Antibody Fv variants against the CBM6 domain of xylanase A

The target is the CBM6 domain of endo-1,4-beta-xylanase A from Thermoclostridium stercorarium.

Target sequence: SNIQAEDYDSSYGPNLQIFSLPGGGSAIGYIENGYSTTYKNIDFGDGATSVTARVATQNATTIQVRLGSPSGTLLGTIYVGSTGSFDTYRDVSATISNTAGVKDIVLVFSGPVNVDWFVFS

Starting Fv, with the heavy chain (HC) and light chain (LC) each numbered sequentially: VH: EVQLVQSGAEVKKPGESLKISCKGSGYTFTHYLIGWVRQMPGKGLEWMGDIGPGYGQTTYSEKFKVQVTISADKSISTAYLQWSSLKASDTAMYYCARTLPGPDKYNPRALAYWGQGTLVTVSS VL: DIVMTQTPLSLSVTPGQPASISCRSSQSLLIKKDDNYLHWYLQKPGQSPQLLIYKASNRASGVPDRFSGSGSGTDFTLKISRVEAEDVGVYYCSQTVTRTFTFGQGTKVEIK

Co-folded model of the target and the binder:
Amino acid sequence: SNIQAEDYDSSYGPNLQIFSLPGGGSAIGYIENGYSTTYKNIDFGDGATSVTARVATQNATTIQVRLGSPSGTLLGTIYVGSTGSFDTYRDVSATISNTAGVKDIVLVFSGPVNVDWFVFS
Amino acid sequence: EVQLVQSGAEVKKPGESLKISCKGSGYTFTHYLIGWVRQMPGKGLEWMGDIGPGYGQTTYSEKFKVQVTISADKSISTAYLQWSSLKASDTAMYYCARTLPGPDKYNPRALAYWGQGTLVTVSS
Amino acid sequence: DIVMTQTPLSLSVTPGQPASISCRSSQSLLIKKDDNYLHWYLQKPGQSPQLLIYKASNRASGVPDRFSGSGSGTDFTLKISRVEAEDVGVYYCSQTVTRTFTFGQGTKVEIK
């Protein structure tokens, strides 16, 4: 099931913002290099090898998916190309290391991007 | 102490360009949004847009997005509001304001600290 | 855009009496289950606006306790329990629930 980006359990990001989207739901934004969001108790069940995130950005950037902490094991990297604006959302996917069971997940950002939700599959 | 000090009043003619400034002090400039608010003579407050000064990320009100440019120079802790071609209807008071820090998980964009305002008068 | 509607637009109050200002939004201002991104400002004559209340009910630093905010979703109220001469000015509500935010039209409070 989709994980809402604004439902993090903890974060690092002095200027991190949560805001509503016109079509419903919310997103996080005003993200800078080194910001992170942590999501506890994510259930991967028997295993997941992919992540899909709904994102908007003016410039290409990356989102690292890490286990446990911002410096934890790197599961995979989402490469986000420009979507044309911070208001134009698209789904992007990446491969992650096979991950099973209940884990804490951290997104670590390298630059500006708005994130609506993400999901493992 | 947090302070926002704006550039002085301006008297301009239609068609001229203008860039007004808002210098922040007493805090880490890149950690908060700076918003710009217009108040036409005798009228209410209108949010124009804001900027995250670290990467220069902007959000604009639809009304203003093609009318003005919001920018920042983080090396001197200063945000700017800029017109390429002023109109008489741009006559107004312009405020900059900085957001309130929230708790760890909640970061409201309430405008807690305000500059003193810059009066811009555009007349022929 | 979310439309913010204040009532009344003007209010004359006898000193020492209570005052109440309503703010209604065209959409819910809740983010998550209990955060209302609705804020109140006062602009005294000749001054910059000042934040009074954030997230519907939290007083900003230095704001006297005669000011209180309440409401949720789309209907919000600012109350002044005993109006003083220094409370004159224009009160604005504002939403920050979307990336673009909006102000209400303002309520002018005067002493009669």

However plausible, the structures and binding effects described here are computed predictions, not measurements.

(1) HC p.Gly54Val in CDR-H2 and HC p.Asn107Thr in CDR-H3 are together predicted to diminish binding relative to the starting design. The valine rests against target Glu32, which glycine only grazes, while the threonine stays as marginal to target Pro14, Leu16 and Gln17 as the asparagine. Backbone hydrogen bonds to target Asn15 appear, but packing is lost at target Asn15, Phe19 and Pro112. These losses may outweigh the gains, and neither substitution is kept.

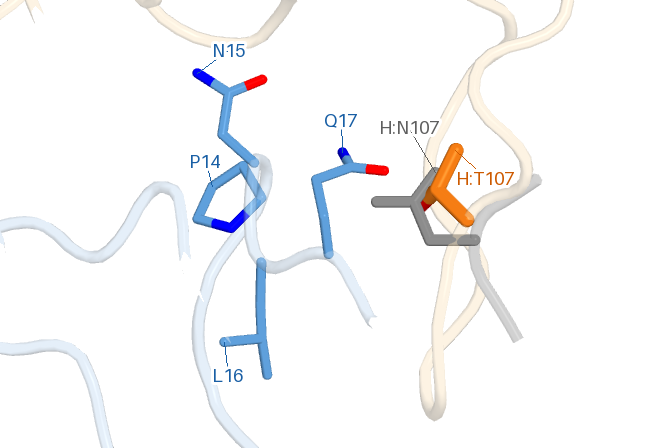
HC p.Asn107Thr, with the old side chain gray, the new one orange, and target Pro14, Asn15, Leu16 and Gln17 blue. These views use one predicted model apiece and draw its polar contacts as dashes; only those that persist from model to model count as bonds in the text.

(2) A mutant combining HC p.Tyr32Phe (CDR-H1), HC p.Gly102Lys (CDR-H3) and LC p.Arg99Leu (CDR-L3) is expected to be a stronger binder than the starting design. LC Leu99 gives up the arginine's salt bridge to target Asp87 and its contacts with Phe86, but keeps target Phe19 and adds Tyr30, two rings well suited to a hydrophobic partner. HC Lys102 hydrogen-bonds to target Ser11, where glycine has no lasting contact, and HC position 32 remains peripheral. The contributions cannot be separated, and all three substitutions enter the best design so far.

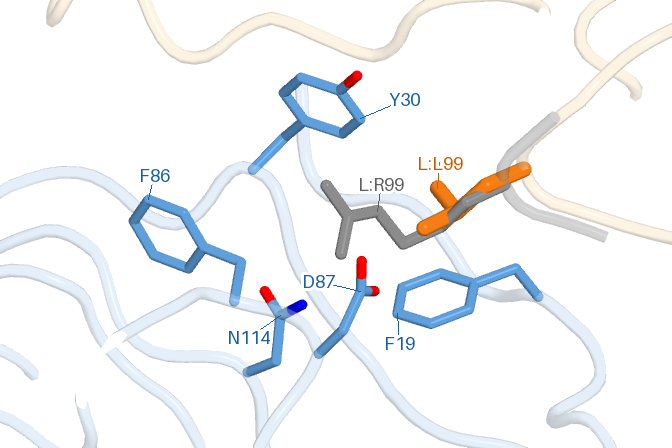
LC p.Arg99Leu with target Phe19, Tyr30, Phe86 and Asp87.

(3) With HC p.Phe32His, p.Thr59Tyr and p.Arg109Val, the Fv is less likely to bind, by the model, than mutant 2. In CDR-H2, HC Tyr59 exchanges the threonine's hydrogen bond to target Tyr30 for contacts with Asp87. HC His32 and, in CDR-H3, Val109 form backbone hydrogen bonds to target Asn15 and Gln17, respectively. Because HC Gln57 also stops packing against target Tyr30, a looser hold on that ring is one possible cause. The set is discarded.

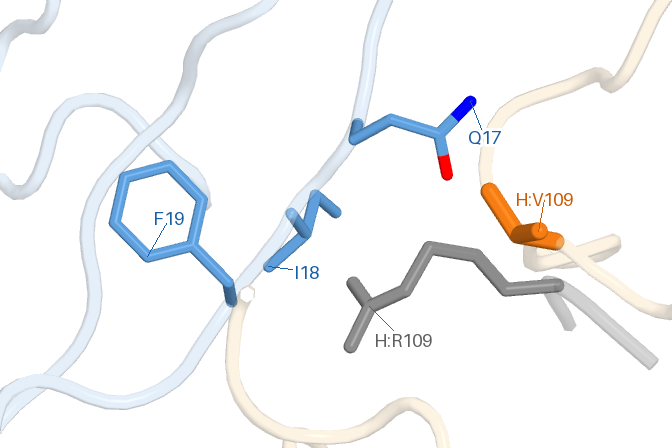
HC p.Arg109Val with target Gln17, Ile18 and Phe19.

(4) HC p.Gln57Met, alone in CDR-H2, is predicted to diminish binding. Glutamine lies against target Tyr30 and Phe86, whereas methionine keeps Tyr30 and trades Phe86 for Pro112. Hydrogen bonds gained elsewhere do not compensate, suggesting that this site prefers the polar amide or its contact with target Phe86. Mutant 2 remains the best design so far.

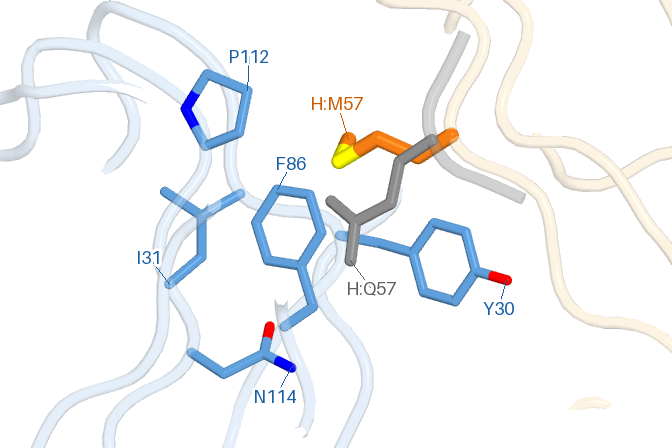
HC p.Gln57Met with target Tyr30, Phe86, Pro112 and Asn114.

(5) HC p.Tyr55Ala, also in CDR-H2, is predicted to boost binding. Alanine touches the same target residues as tyrosine, Glu32 and Pro112, and HC Asn107 gains a hydrogen bond to target Gln17. The ring therefore seems dispensable, and removing its bulk may let the loops settle more favorably. The substitution is carried forward.

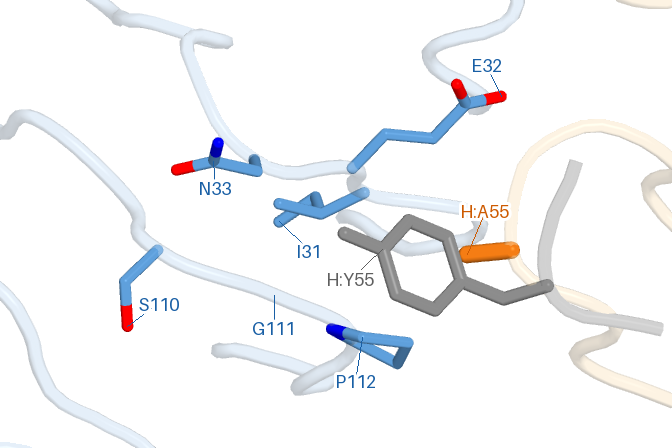
HC p.Tyr55Ala with target Glu32, Asn33 and Pro112.

(6) Adding LC p.Asp35Asn (CDR-L1) and LC p.Phe101Ser (CDR-L3) makes the Fv more likely to bind, by the model. Neither position contacts the target consistently before or after, so the effect is presumably indirect. HC Arg109 gains hydrogen bonds to target Gln17 and the Ile18 backbone, and LC Ile31 meets target Ile18, while HC Leu33 and Gln57 lose contacts. Both substitutions are kept, without separate credit, and this mutant becomes the best design so far.

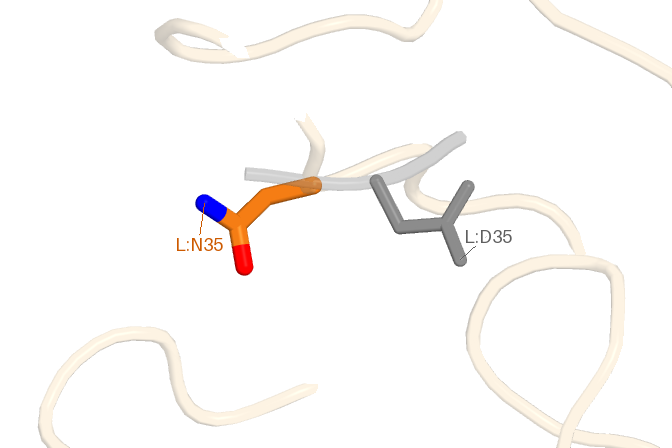
LC p.Asp35Asn, with no target residue near enough to be drawn.

(7) HC p.His31Asn, p.Phe32Tyr and p.Ala55Glu leave predicted binding about level with mutant 6. In CDR-H1, HC Asn31 retains the contact with target Pro14, and HC Tyr32 adds a backbone hydrogen bond to target Asn15. HC Glu55 bonds to the backbone of target Asn33 but brings its negative charge close to target Glu32. Gains and penalties may cancel, and the set is not adopted.

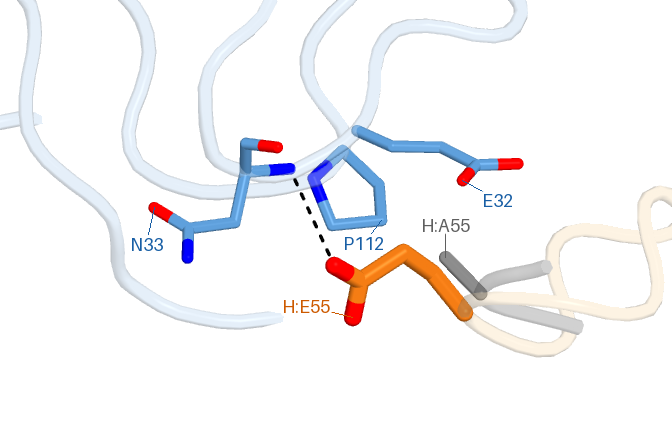
HC p.Ala55Glu with target Glu32, Asn33 and Pro112.

(8) The HC p.His31Met mutant is expected to bind about as well as mutant 6. Methionine leans on target Pro14 as histidine does, so this contact does not appear to need a ring. Elsewhere, new hydrogen bonds to target Tyr8, Asn15 and Leu16 accompany the loss of those from HC Arg109. Histidine stays.

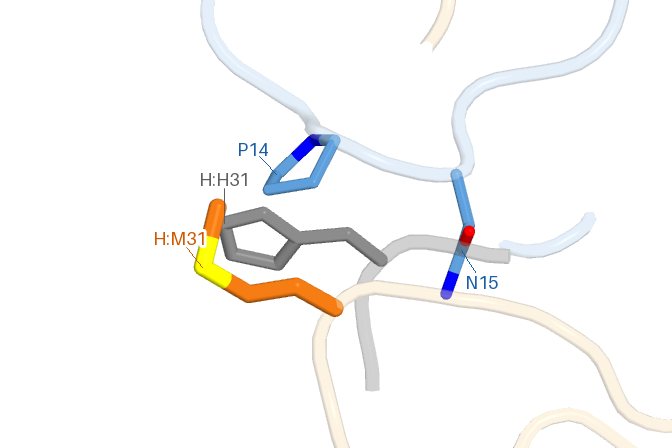
HC p.His31Met with target Pro14 and Asn15.

(9) Combining HC p.His31Asn, p.Phe32His and p.Ala55Glu has little effect on predicted binding. This mutant differs from mutant 7 only at HC position 32, where histidine makes the same backbone hydrogen bond to target Asn15 as tyrosine, as befits a main-chain interaction. HC Glu55 again pairs a bond to target Asn33 with likely repulsion from Glu32. None of the substitutions is kept.

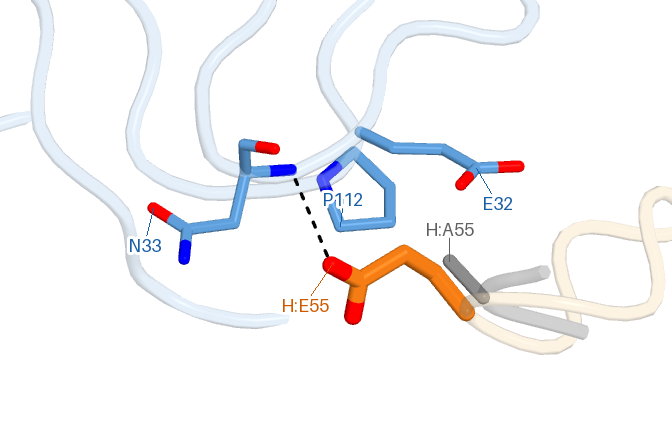
HC p.Ala55Glu beside target Glu32, Asn33 and Pro112.

(10) On its own, HC p.His31Asn leaves the Fv about as likely to bind, by the model. Asparagine takes over the packing against target Pro14, and no other contact changes. Together with mutant 8, this indicates that the position tolerates both polar and nonpolar side chains. Mutant 6 is still the best design so far.

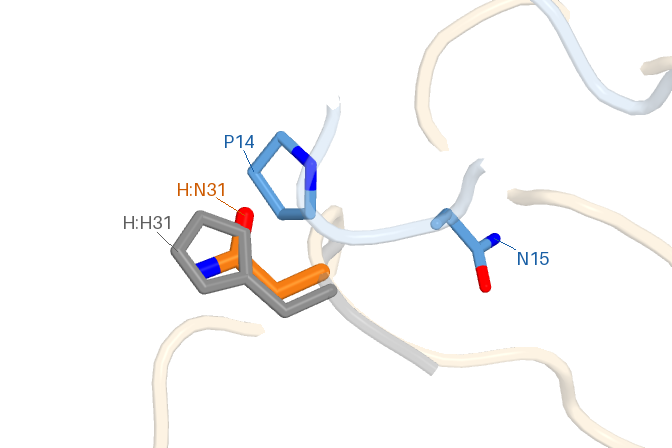
HC p.His31Asn with target Pro14 and Asn15.

(11) HC p.Arg109Ser with LC p.Leu99Glu is expected to give a weaker binder. The serine still hydrogen-bonds to target Gln17 but lacks the arginine's packing there and its bond to the Ile18 backbone. The glutamate keeps target Phe19, loses Tyr30 and sits near the like charge of Asp87. HC Asn107 also releases target Gln17. Both the shorter reach and the added charge could contribute, and the pair is dropped.

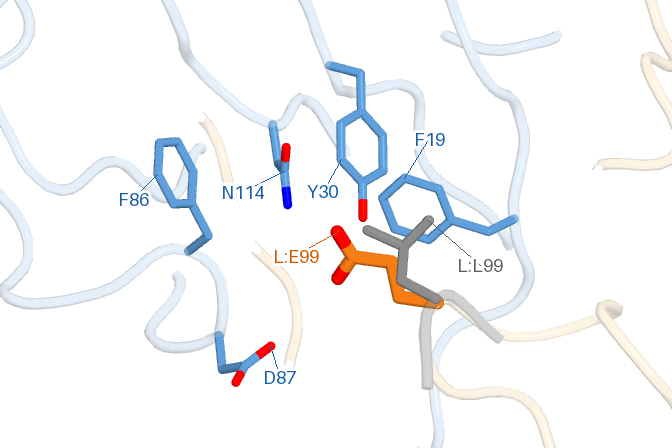
LC p.Leu99Glu with target Phe19, Tyr30, Phe86 and Asp87.

(12) HC p.Gly56Ser (CDR-H2) and HC p.Pro103Lys (CDR-H3) produce no clear change in predicted binding. Neither the old nor the new residues engage the target steadily. HC Ala55 and Gln57 gain contacts with target Tyr30, while LC Lys32 stops packing against target Glu6. Although glycine and proline often shape loops, these replacements seem tolerated. They are not carried forward.

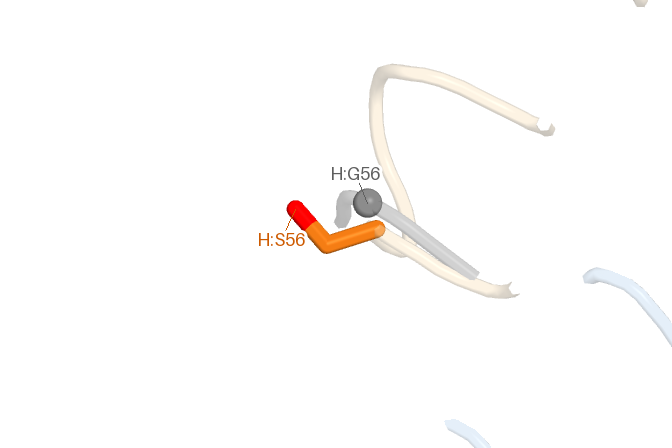
HC p.Gly56Ser, with no target residue close enough to show.

(13) The mutant carrying HC p.Leu33Ser, p.Gly52Val and p.Lys105Tyr, one in each HC CDR, is less likely to bind, by the model. HC Ser33 replaces the leucine's packing against target Asn15 and Tyr30 with a backbone hydrogen bond to Asn15, while HC Val52 now touches both residues and target Glu32. HC Tyr105 stays on target Tyr8 and reaches Ser10 and Ser11, but loses Ile18 and the Glu6 backbone. Hydrogen bonds to target Gln17 and Asn114 also disappear. The new packing apparently cannot cover these losses, and mutant 6 is retained.

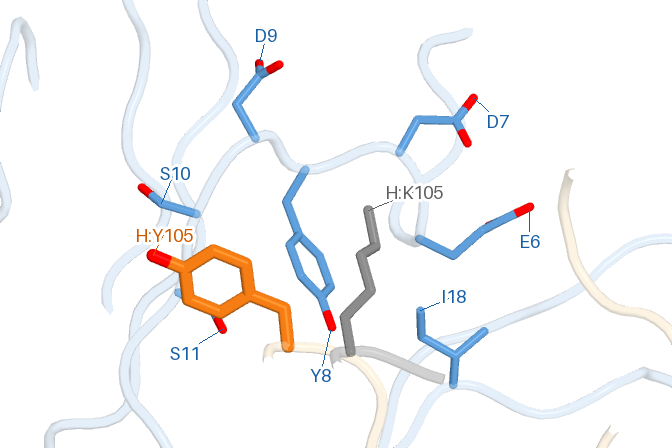
HC p.Lys105Tyr with target Glu6, Tyr8, Ser10, Ser11 and Ile18.

(14) LC p.Leu99Asp is predicted to diminish binding slightly. Like the glutamate in mutant 11, aspartate keeps target Phe19, loses Tyr30 and approaches the negatively charged Asp87. A new salt bridge between HC Lys65 and target Asp87 may soften the penalty. This isolated substitution supports a modest preference for leucine over an acidic residue, and leucine stays.

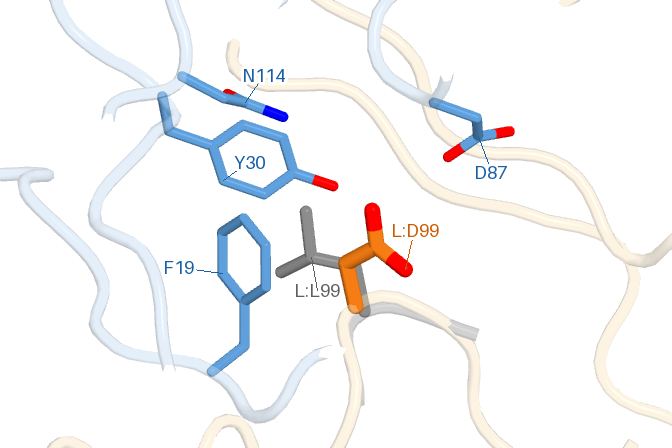
LC p.Leu99Asp with target Phe19, Tyr30 and Asp87.

(15) With HC p.Ala55Phe and p.Lys105Met, the Fv is expected to be a weaker binder. Phenylalanine adds a contact with target Asn33 but restores the kind of bulk removed in mutant 5. Methionine keeps packing and a backbone hydrogen bond with target Tyr8, but has no amino group to offer and loses target Glu6 and Ile18. The HC Arg109 hydrogen bonds are lost too. Either substitution could be responsible, and neither is kept.

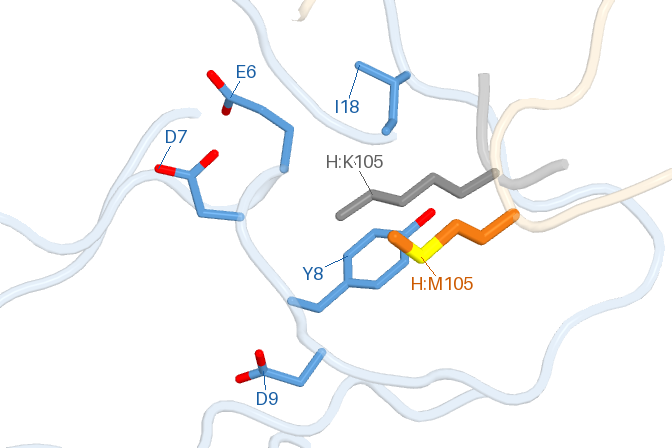
HC p.Lys105Met with target Glu6, Tyr8 and Ile18.

(16) Together, HC p.His31Trp, p.Lys105His and p.Asn107Thr are predicted to diminish binding. Tryptophan preserves the contact with target Pro14. HC His105 still lies against target Tyr8 and Ile18 but lacks the lysine's hydrogen bonds to the Glu6 and Tyr8 backbone. HC Thr107 only brushes target Gln17, to which asparagine hydrogen-bonds. The missing polar contacts are a plausible cause, though no substitution is isolated, and the set is rejected.

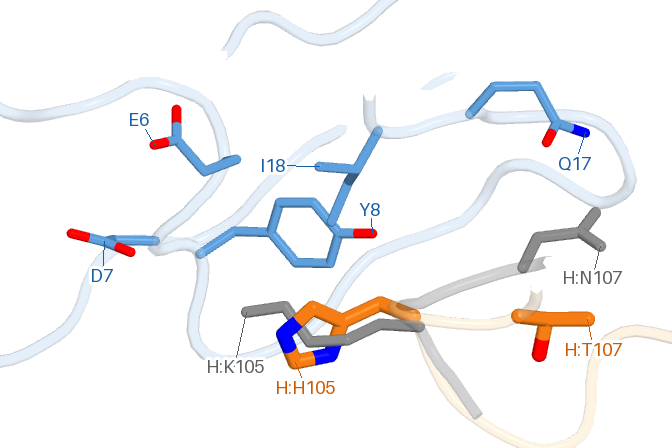
HC p.Lys105His and p.Asn107Thr with target Glu6, Tyr8, Gln17 and Ile18.

(17) LC p.Lys32Glu in CDR-L1 leaves expected binding essentially unchanged. Lysine forms salt bridges with target Glu6 and Asp7, whereas glutamate loses both and places a like charge near Asp7. Such a reversal would ordinarily be costly, and the contacts do not explain why it is tolerated. The substitution is not adopted.

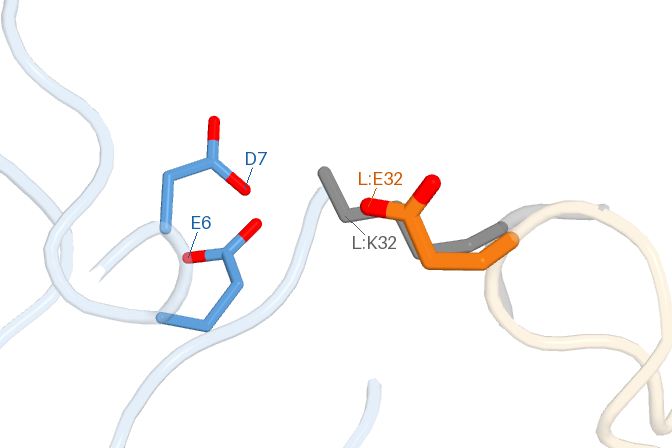
LC p.Lys32Glu with target Glu6 and Asp7.

Mutant 6 is the best design overall. It carries HC p.Tyr32Phe, p.Tyr55Ala and p.Gly102Lys with LC p.Asp35Asn, p.Arg99Leu and p.Phe101Ser. It is expected to be a far stronger binder than the starting design, and its interface is modelled with confidence.

Final sequence: VH: EVQLVQSGAEVKKPGESLKISCKGSGYTFTHFLIGWVRQMPGKGLEWMGDIGPGAGQTTYSEKFKVQVTISADKSISTAYLQWSSLKASDTAMYYCARTLPKPDKYNPRALAYWGQGTLVTVSS VL: DIVMTQTPLSLSVTPGQPASISCRSSQSLLIKKDNNYLHWYLQKPGQSPQLLIYKASNRASGVPDRFSGSGSGTDFTLKISRVEAEDVGVYYCSQTVTLTSTFGQGTKVEIK

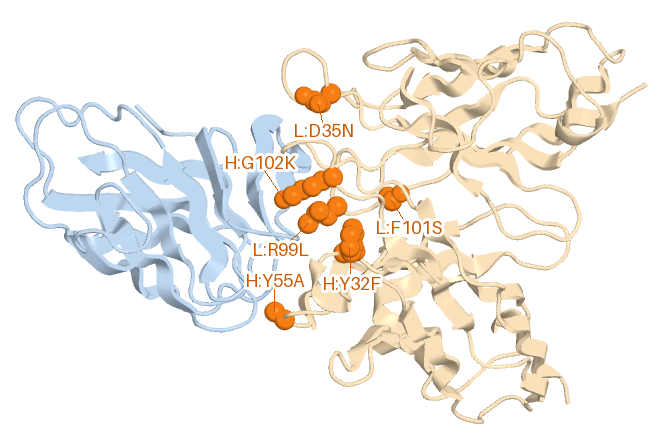
The final complex, with the target pale blue, the Fv pale orange and the side chains that differ from the start as orange spheres.

The predictions favor a binder that surrounds target Tyr30 and Phe19 with hydrophobic side chains and supporting hydrogen bonds. HC Leu33 and LC Ile31 and Leu99 supply packing, while HC Asp50 and Thr59 bond to target Tyr30. At HC position 57, glutamine, which contacts target Tyr30, Phe86 and Asn114, is preferred to methionine. At HC position 55, a small alanine suffices against target Glu32 and Pro112.

In CDR-H3, the predictions favor hydrogen-bond donors, most of them long. HC Lys102 reaches the backbone of target Gly13, HC Lys105 that of target Glu6 and Tyr8, and HC Asn107 and Arg109 hold target Gln17. The evidence for these positions comes only from combined substitutions. LC Val97 adds a main-chain bond to target Ser20, while HC position 31 and LC position 32 tolerate quite different side chains.

The predictions argue against an aromatic ring at HC position 55, an acidic residue at LC position 99 near target Asp87, and combinations that strip CDR-H3 of its hydrogen bonds. Extra backbone bonds to target Asn15 are a poor guide, since they arise repeatedly in mutants with unchanged or weaker predicted binding.